Minibinder design against Spore-associated protein A

Target, Spore-associated protein A from Nocardiopsaceae: MFQNIGRTLARAGAALALTAATLFALSAPASAHTLDQAARASAGCAWISGSYSTLHSSPVTTAGGATYGRVYLLWSSTYGQNCVVTLKTGSTHGTPTYTRASLYLQNGSGAHETGDYSHYAAASRAAAGVCVRYSGAIRGTTGTLATGGRSNWANCS

Starting design, a minibinder of 66 residues: QDLKKLFKKIIKEIKKEVKEQVKNDEIMGGLSPKEHEKKVLEKQVQRFIDMNKLTKEETKLFKKLA

In silico complex, binder last:
């Protein structure tokens, strides 16, 4: 156990060195992708390298049908994680309002991120081989709550 | 004892890297610098736990030391 942790921690040290190389990568990209920025951001999914896929996404809408953003369920095999990203768009983008990203694992684990955020919220957790569901919320500038997500368990592999 | 010392060393390195990461990070907005740094630390700690498959007891110790 402890010897495996030591070898694993040495690889984690190498991952931290790759994190320093992330500063190099951040200086290189010319295009800004709001979802990709949240996926890569240290305050977001923190997935500084590797590919990822979008497993599902949903509009974040009010009961009246207004759309304040979109919530995404992402997967990274590099980090063994799902991440939920709630991206704000339109009139709510750039103004700090209640923003929530929630990942639920059927094994009872999960991750939540909430706050009065201007751009996005993101929550990630190890989820390989575990069914998940996800949700997100954005409060508008007038106080109306929008929600989105998927209530059914899926993506179990 | 040796595990605790190892975890403290790793956490010290994570905290050092977090300070560098927040300089260039795309923030969620609406956070003070201290709140932003705390959020990044929490995510880096959880990523380490996930990537290294720490046991429940190891996770409890690691989070306590962070």
């Amino acid at each position: 156990m402890f010897q495996n942790i030591g070898r694993t921690l040495a690889r984690a040290g190498a991952a931290l060195a790759l994190t320093a190389a992330t500063l190099f990568a951040l200086s290189a990209p010319a295009s800004a992708h709001t979802l990709d920025q949240a996926a890569r951001a240290s305050a977001g999914c923190a997935w500084i390298s590797g590919s990822y896929s979008t497993l599902h996404s949903s509009p974040v809408t009010t009961a009246g049908g207004a759309t304040y953003g979109r919530v995404y369920l992402l997967w990274s095999s590099t980090y063994g994680q799902n991440c939920v990203v709630t991206l704000k768009t339109g009139s709510t983008h750039g103004t700090p309002t209640y923003t929530r990203a929630s990942l639920y694992l059927q094994n009872g684990s999960g991750a939540h991120e909430t706050g009065d955020y201007s751009h996005y919220a993101a929550a990630s957790r190890a989820a390989a081989g575990v069914c998940v569901r996800y949700s997100g919320a954005i409060r508008g500038t007038t106080g109306t709550l929008a929600t989105g997500g998927r209530s059914n368990w899926a993506n179990c592999s | 004892q040796d595990l605790k010392k190892l975890f403290k060393k790793i956490i010290k390195e994570i905290k050092k890297e977090v300070k560098e990461q927040v300089k260039n990070d795309e923030i969620m907005g609406g956070l003070s610098p201290k709140e932003h740094e705390k959020k990044v630390l929490e995510k880096q700690v959880q990523r380490f736990i996930d990537m290294n498959k720490l046991t429940k007891e190891e996770t409890k110790l690691f989070k306590k030391l962070a």

The site on the target combines a loop around Ser42, Ala43, Gly44 and Ala46, a patch formed by Tyr79 and Gln81, and a stretch of strands and loop from Glu113 to Ala126. All structures here are computed, and every effect on binding is a prediction drawn from them, not a measurement.

The starting design is the first reference. Its second helix lies across the site, with Lys39 and Lys43 near target Glu113, and Arg47, Asp50 and Met51 toward target Tyr79 and Gln81. The binder loop preceding this helix reaches target Ser42, Tyr117 and Tyr120.

Variant 1 changes binder lysine 39 to arginine and lysine 43 to leucine, and predicted affinity falls sharply. In the reference, both lysines form salt bridges with target Glu113, and Lys43 also hydrogen-bonds to the target backbone at Ala43, Gly44 and Ala122. The variant has no reliable modeled placement. Leucine can make none of these polar contacts, a likely cost, though the arginine may contribute.

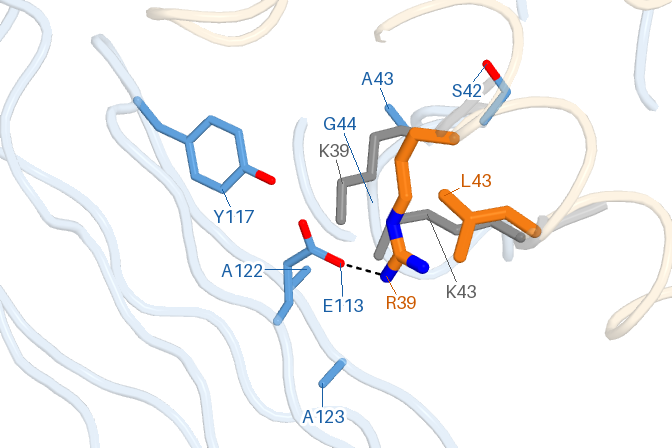
Lysine 43 to leucine and lysine 39 to arginine near target Ala43, Gly44 and Glu113, with old side chains gray, new ones orange and target residues blue. Throughout, dashed lines are the polar contacts of just the one model drawn; the discussion ignores those that don't recur across predictions.

Variant 2, glutamate 26 to valine with methionine 28 to asparagine, gives a large predicted gain. Binder Asn28 keeps methionine's packing against target Tyr117 and Tyr120 and hydrogen-bonds to the backbone of His119 and Tyr120. Binder position 26 trades a backbone hydrogen bond to target Tyr120 for contact with Ser31. The binder shifts, and its Gly29 now pairs with the backbone of target Ser118. A short polar side chain may suit this exposed backbone better, but neither substitution is tested alone. Both carry forward in the new reference.

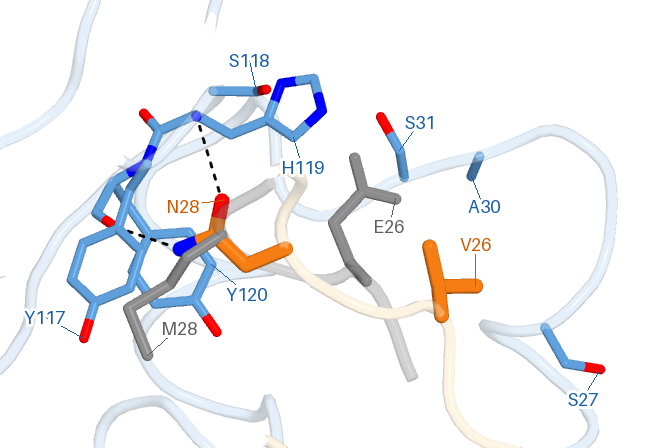
Methionine 28 to asparagine and glutamate 26 to valine, with target Ser31, Tyr117, His119 and Tyr120.

Variant 3 takes aspartate 25 to glutamate and asparagine 28 to arginine, and is predicted to be strongly deleterious. Binder Glu25 still hydrogen-bonds to target Ser42. Binder Arg28 stays against the target tyrosines, swaps the backbone bond to His119 for one to Ala43, and gains a salt bridge with Glu113. These contacts look reasonable and do not explain the loss.

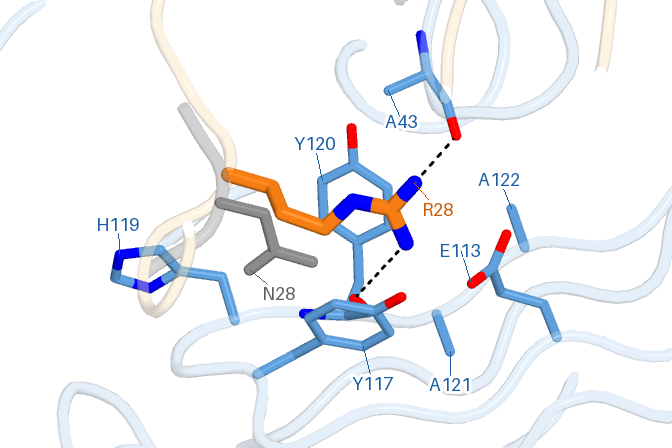
Asparagine 28 to arginine among target Ala43, Glu113, Tyr117 and Tyr120.

In variant 4, glutamine 21 to phenylalanine and lysine 43 to glutamate bring a large predicted loss. Binder Gln21 normally rests on target Leu23 and Ser42, but the variant cannot be placed with confidence. The charge reversal probably matters, since it would set a carboxylate against target Glu113 and nearby backbone carbonyls.

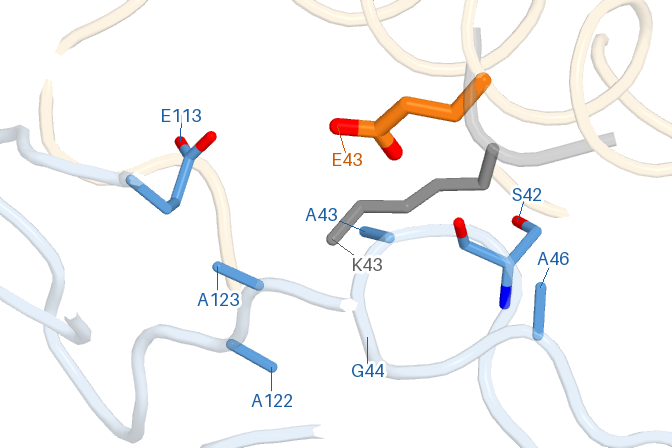
Lysine 43 to glutamate beside target Gly44, Glu113 and Ala122.

Variant 5 combines aspartate 25 to asparagine with phenylalanine 48 to leucine; predicted affinity drops steeply. In the reference, binder Asp25 hydrogen-bonds to target Ser42 and binder Phe48 touches target Ala12. A weaker hydrogen-bond acceptor or a smaller hydrophobic group could be responsible, but no dependable complex emerges to show which.

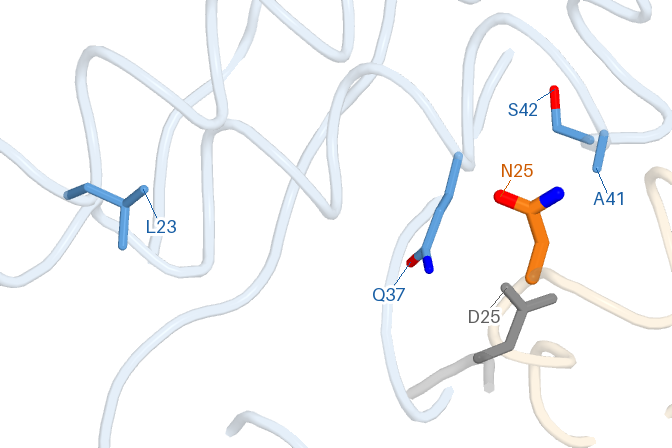
Aspartate 25 to asparagine near target Ala41 and Ser42.

Variant 6, leucine 3 to isoleucine with valine 40 to tyrosine, is predicted to be highly deleterious. Binder Leu3 has no lasting target contact, whereas Val40 sits against target Ser42 and Ala43. The variant's binding mode is uncertain, and tyrosine may simply be too bulky where the helix approaches this loop.

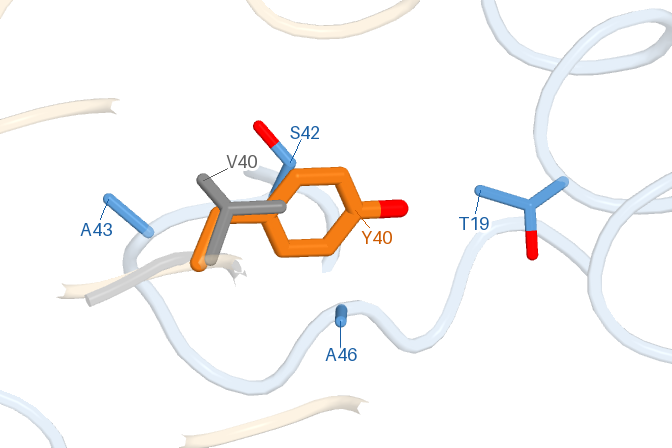
Valine 40 to tyrosine next to target Ser42, Ala43 and Ala46.

Variant 7 changes lysine 39 to isoleucine and methionine 51 to alanine, for a large predicted loss. Binder Ile39 still touches target Ala43 but lacks the salt bridge to Glu113 and the hydrogen bond to Tyr117. Binder Ala51 no longer reaches target Tyr79, and neighboring Asp50 leaves target Gln81. New contacts, including a salt bridge from binder Asp50 to target Arg125, apparently do not compensate.

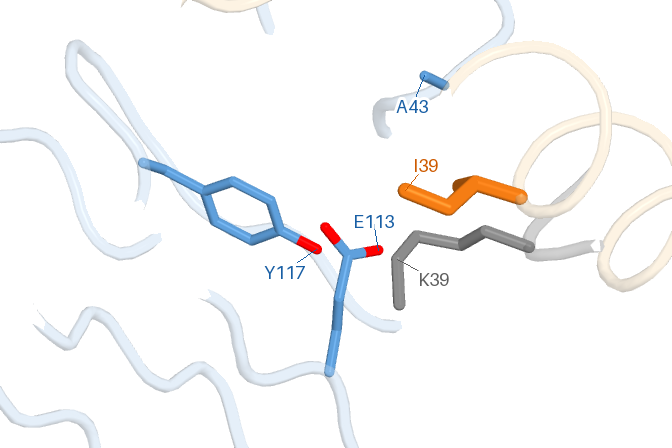
Lysine 39 to isoleucine, with target Ala43, Glu113 and Tyr117.

With lysine 43 to asparagine and methionine 51 to leucine in variant 8, predicted affinity falls. The binder shifts, but its Leu51 preserves the contact with target Tyr79. Binder Asn43 hydrogen-bonds to the target backbone at Ser42 and Gly44 while losing Ala122 and Glu113, which suggests that a short neutral amide does only part of lysine's job.

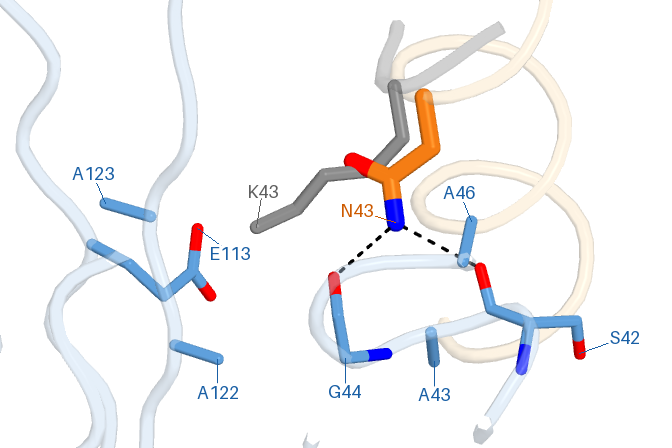
Lysine 43 to asparagine near target Ser42, Gly44, Glu113 and Ala122.

Variant 9 changes glutamate 17 to glutamine and glutamate 58 to asparagine, and predicted affinity rises. Binder Glu17 only grazes target Leu16, and Glu58 and both replacements make no persistent target contact. The binder shifts and sheds negative charge, but direct contacts do not account for the gain. This becomes the reference, with Val26 and Asn28 retained.

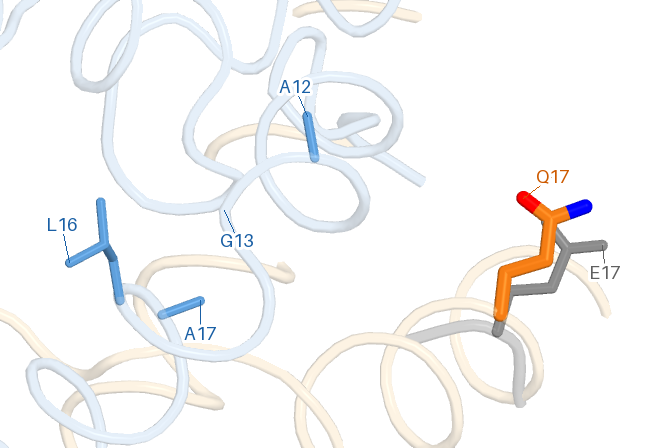
Glutamate 17 to glutamine near target Gly13 and Leu16.

Variant 10, aspartate 25 to serine with aspartate 50 to glutamate, shows a large predicted loss. Binder Ser25 gives up the hydrogen bond to target Ser42 and merely brushes Ala41. Binder Asp50 hydrogen-bonds to target Gln81 and the Ala126 backbone, whereas its replacement holds no steady contact in the shifted complex. The binder loop also lets go of target Tyr117 and Ser118, so both ends of the interface seem loosened.

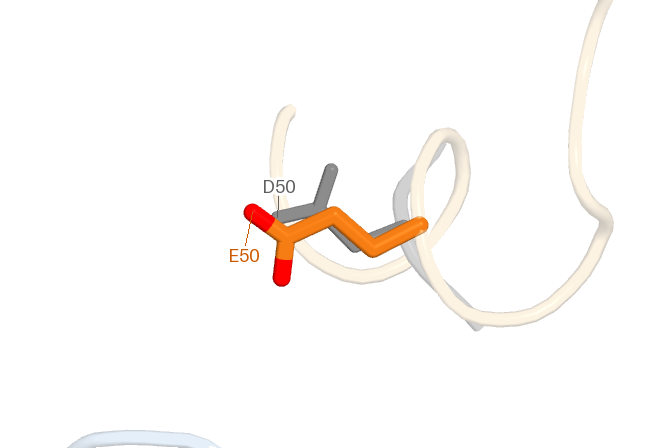
Aspartate 50 to glutamate, with the old binder laid onto the new pose and no target residue close enough to draw.

In variant 11, aspartate 50 to asparagine and methionine 51 to glycine are predicted to be strongly deleterious together. No convincing complex results. Glycine removes the side chain that covers target Tyr79 and may weaken the binder helix, while asparagine removes a negative charge near target Arg125.

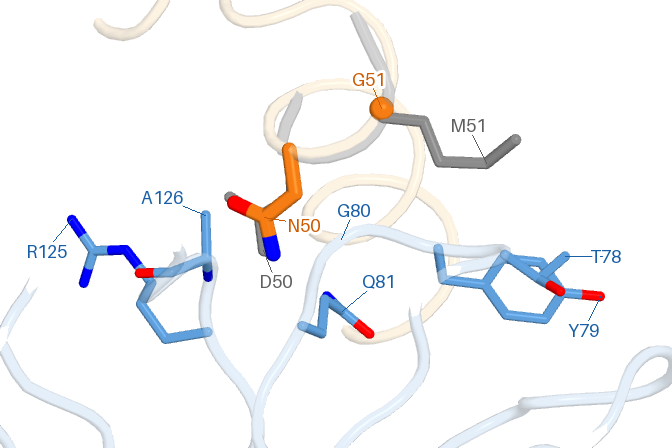
Aspartate 50 to asparagine and methionine 51 to glycine, laid onto the earlier pose beside target Tyr79, Gln81 and Arg125.

Variant 12 takes lysine 39 to histidine and lysine 43 to aspartate, and predicted affinity falls far. The salt bridges to target Glu113 vanish and the binder sits differently, with its His39 at target Tyr104, Gly108 and Ser109 and its Asp43 along target Gly110 to His112. Losing positive charge while adding a carboxylate plausibly disfavors the original site.

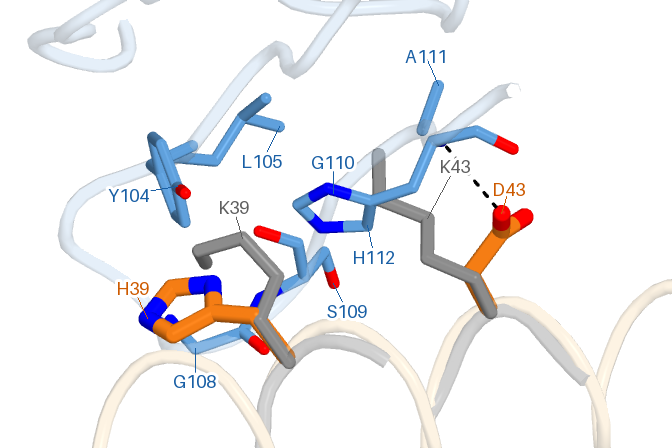
Lysine 43 to aspartate and lysine 39 to histidine near target Tyr104, Gly108 and His112, with the old binder laid onto the new pose.

Variant 13 pairs valine 26 to tyrosine with lysine 43 to methionine, giving a large predicted loss. The binder adopts a different arrangement, in which position 26, without a steady partner in the reference, meets target His119. Binder Met43 lies against target Ala43 and Ala46 without lysine's hydrogen bonds or salt bridge, suggesting that length alone is insufficient here.

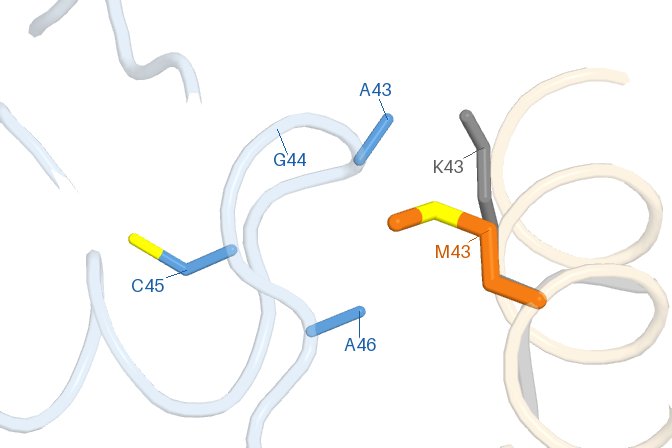
Lysine 43 to methionine near target Ala43 and Ala46, with the old binder laid onto the new pose.

Variant 14, valine 40 to asparagine with arginine 47 to isoleucine, is predicted to be strongly deleterious. In a shifted complex, binder Asn40 hydrogen-bonds to target Ser42 but loses Ala43. Binder Ile47 keeps contact with target Tyr79 but cannot donate arginine's hydrogen bond to the Ala46 backbone. Either change in polarity could be costly.

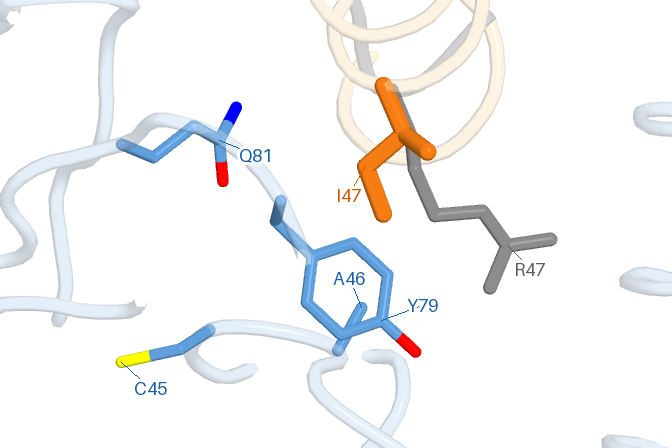
Arginine 47 to isoleucine beside target Ala46 and Tyr79, with the old binder laid onto the new pose.

In variant 15, glycine 29 to tyrosine and lysine 39 to glutamate lower predicted affinity greatly. No trustworthy placement is found. Binder Glu39 would probably repel target Glu113, the lysine's partner, and tyrosine may disfavor the loop shape that lets binder Gly29 bond to the backbone of target Ser118.

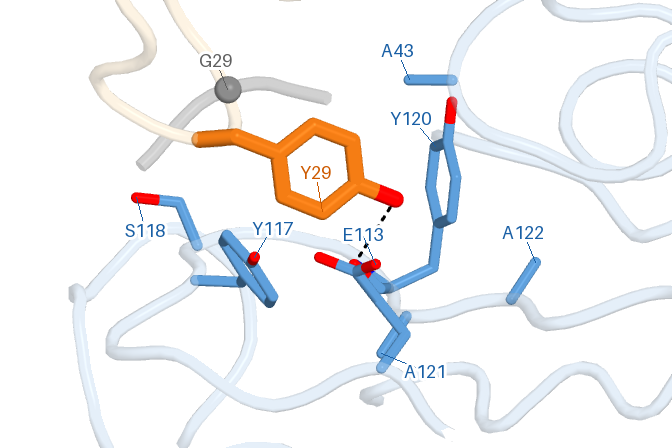
Glycine 29 to tyrosine near target Tyr117, Ser118 and Tyr120.

Variant 16 changes asparagine 28 to serine and methionine 51 to arginine, and the predicted loss is large. The complex is too uncertain to read contacts from. Serine may be too short to reach the target backbone at His119 and Tyr120, while arginine puts a charge where methionine makes nonpolar contact with target Tyr79.

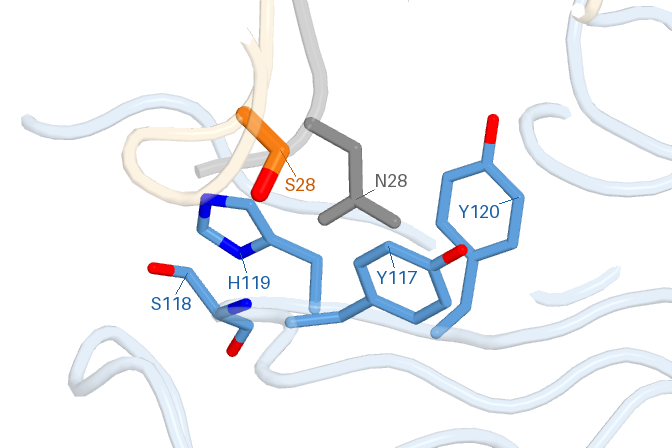
Asparagine 28 to serine, laid onto the earlier pose beside target Tyr117, His119 and Tyr120.

Variant 17, lysine 39 to valine with lysine 43 to tyrosine, is predicted to be highly deleterious. It has no well-defined binding mode. Target Glu113 is left without its lysine partners, and an aromatic ring probably fits poorly against target Ala43 and Gly44.

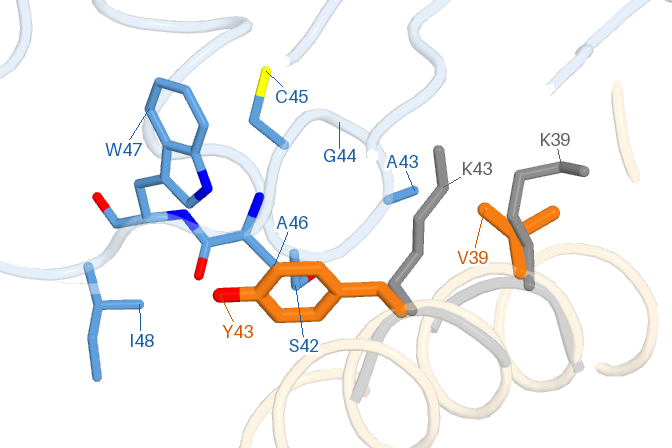
Lysine 43 to tyrosine and lysine 39 to valine, laid onto the earlier pose near target Ser42, Ala43 and Gly44.

Variant 18 takes arginine 47 to glutamine and aspartate 50 to glutamate, and predicted affinity falls. Binder Gln47 retains the contacts with target Ala46 and Tyr79, and binder Glu50 keeps the hydrogen bonds to target Gln81 and Ala126 while adding a salt bridge to Arg125. However, binder Lys43 loses target Gly44 and its salt bridge with Glu113, which may outweigh that addition.

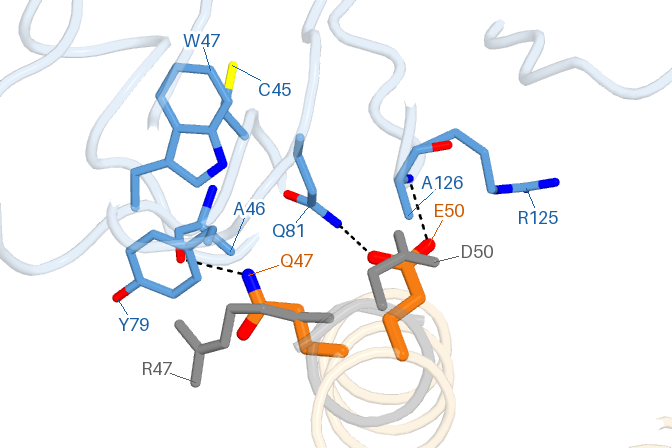
Aspartate 50 to glutamate and arginine 47 to glutamine, with target Ala46, Tyr79, Gln81 and Arg125.

The best design overall is variant 9, a large predicted gain over the start. It carries glutamate 17 to glutamine, glutamate 26 to valine, methionine 28 to asparagine and glutamate 58 to asparagine, and its interface is modeled with confidence.

Final design: QDLKKLFKKIIKEIKKQVKEQVKNDVINGGLSPKEHEKKVLEKQVQRFIDMNKLTKENTKLFKKLA

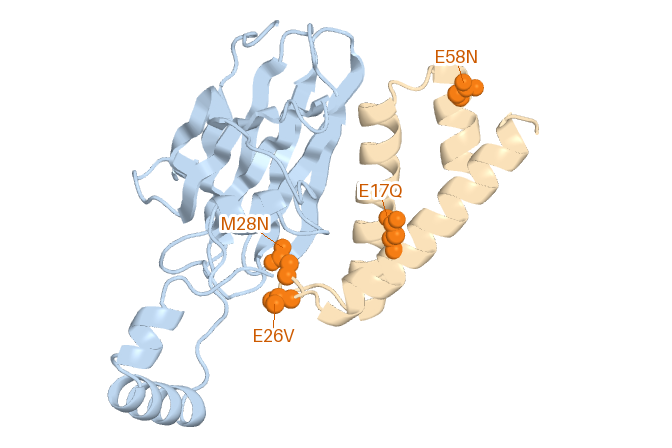
The whole final complex, with the target pale blue, the binder pale orange and side chains that differ from the start as orange spheres.

Because substitutions come in pairs, preferences at single positions are inferred. Most consistently, the predictions favor lysines at binder positions 39 and 43, both paired with target Glu113 and the latter also bonding to the backbone of Gly44 and Ala122. Along the same binder helix, they favor a compact nonpolar Val40 against target Ser42 and Ala43, Arg47 as a donor to the target Ala46 backbone, the short carboxylate of Asp50 at target Gln81 and Ala126, and a sizeable hydrophobic residue such as Met51 on target Tyr79.

In the binder loop, the predictions favor Asp25 as an acceptor for target Ser42, with Asn28 and Gly29 bonding to the target backbone from Ser118 to Tyr120. They disfavor neutral or acidic replacements for the lysines, bulk at binder positions 29 and 40, and very small residues at 51. They also argue against lengthening a side chain just to add a salt bridge, since the variants that gain one this way still show a predicted loss.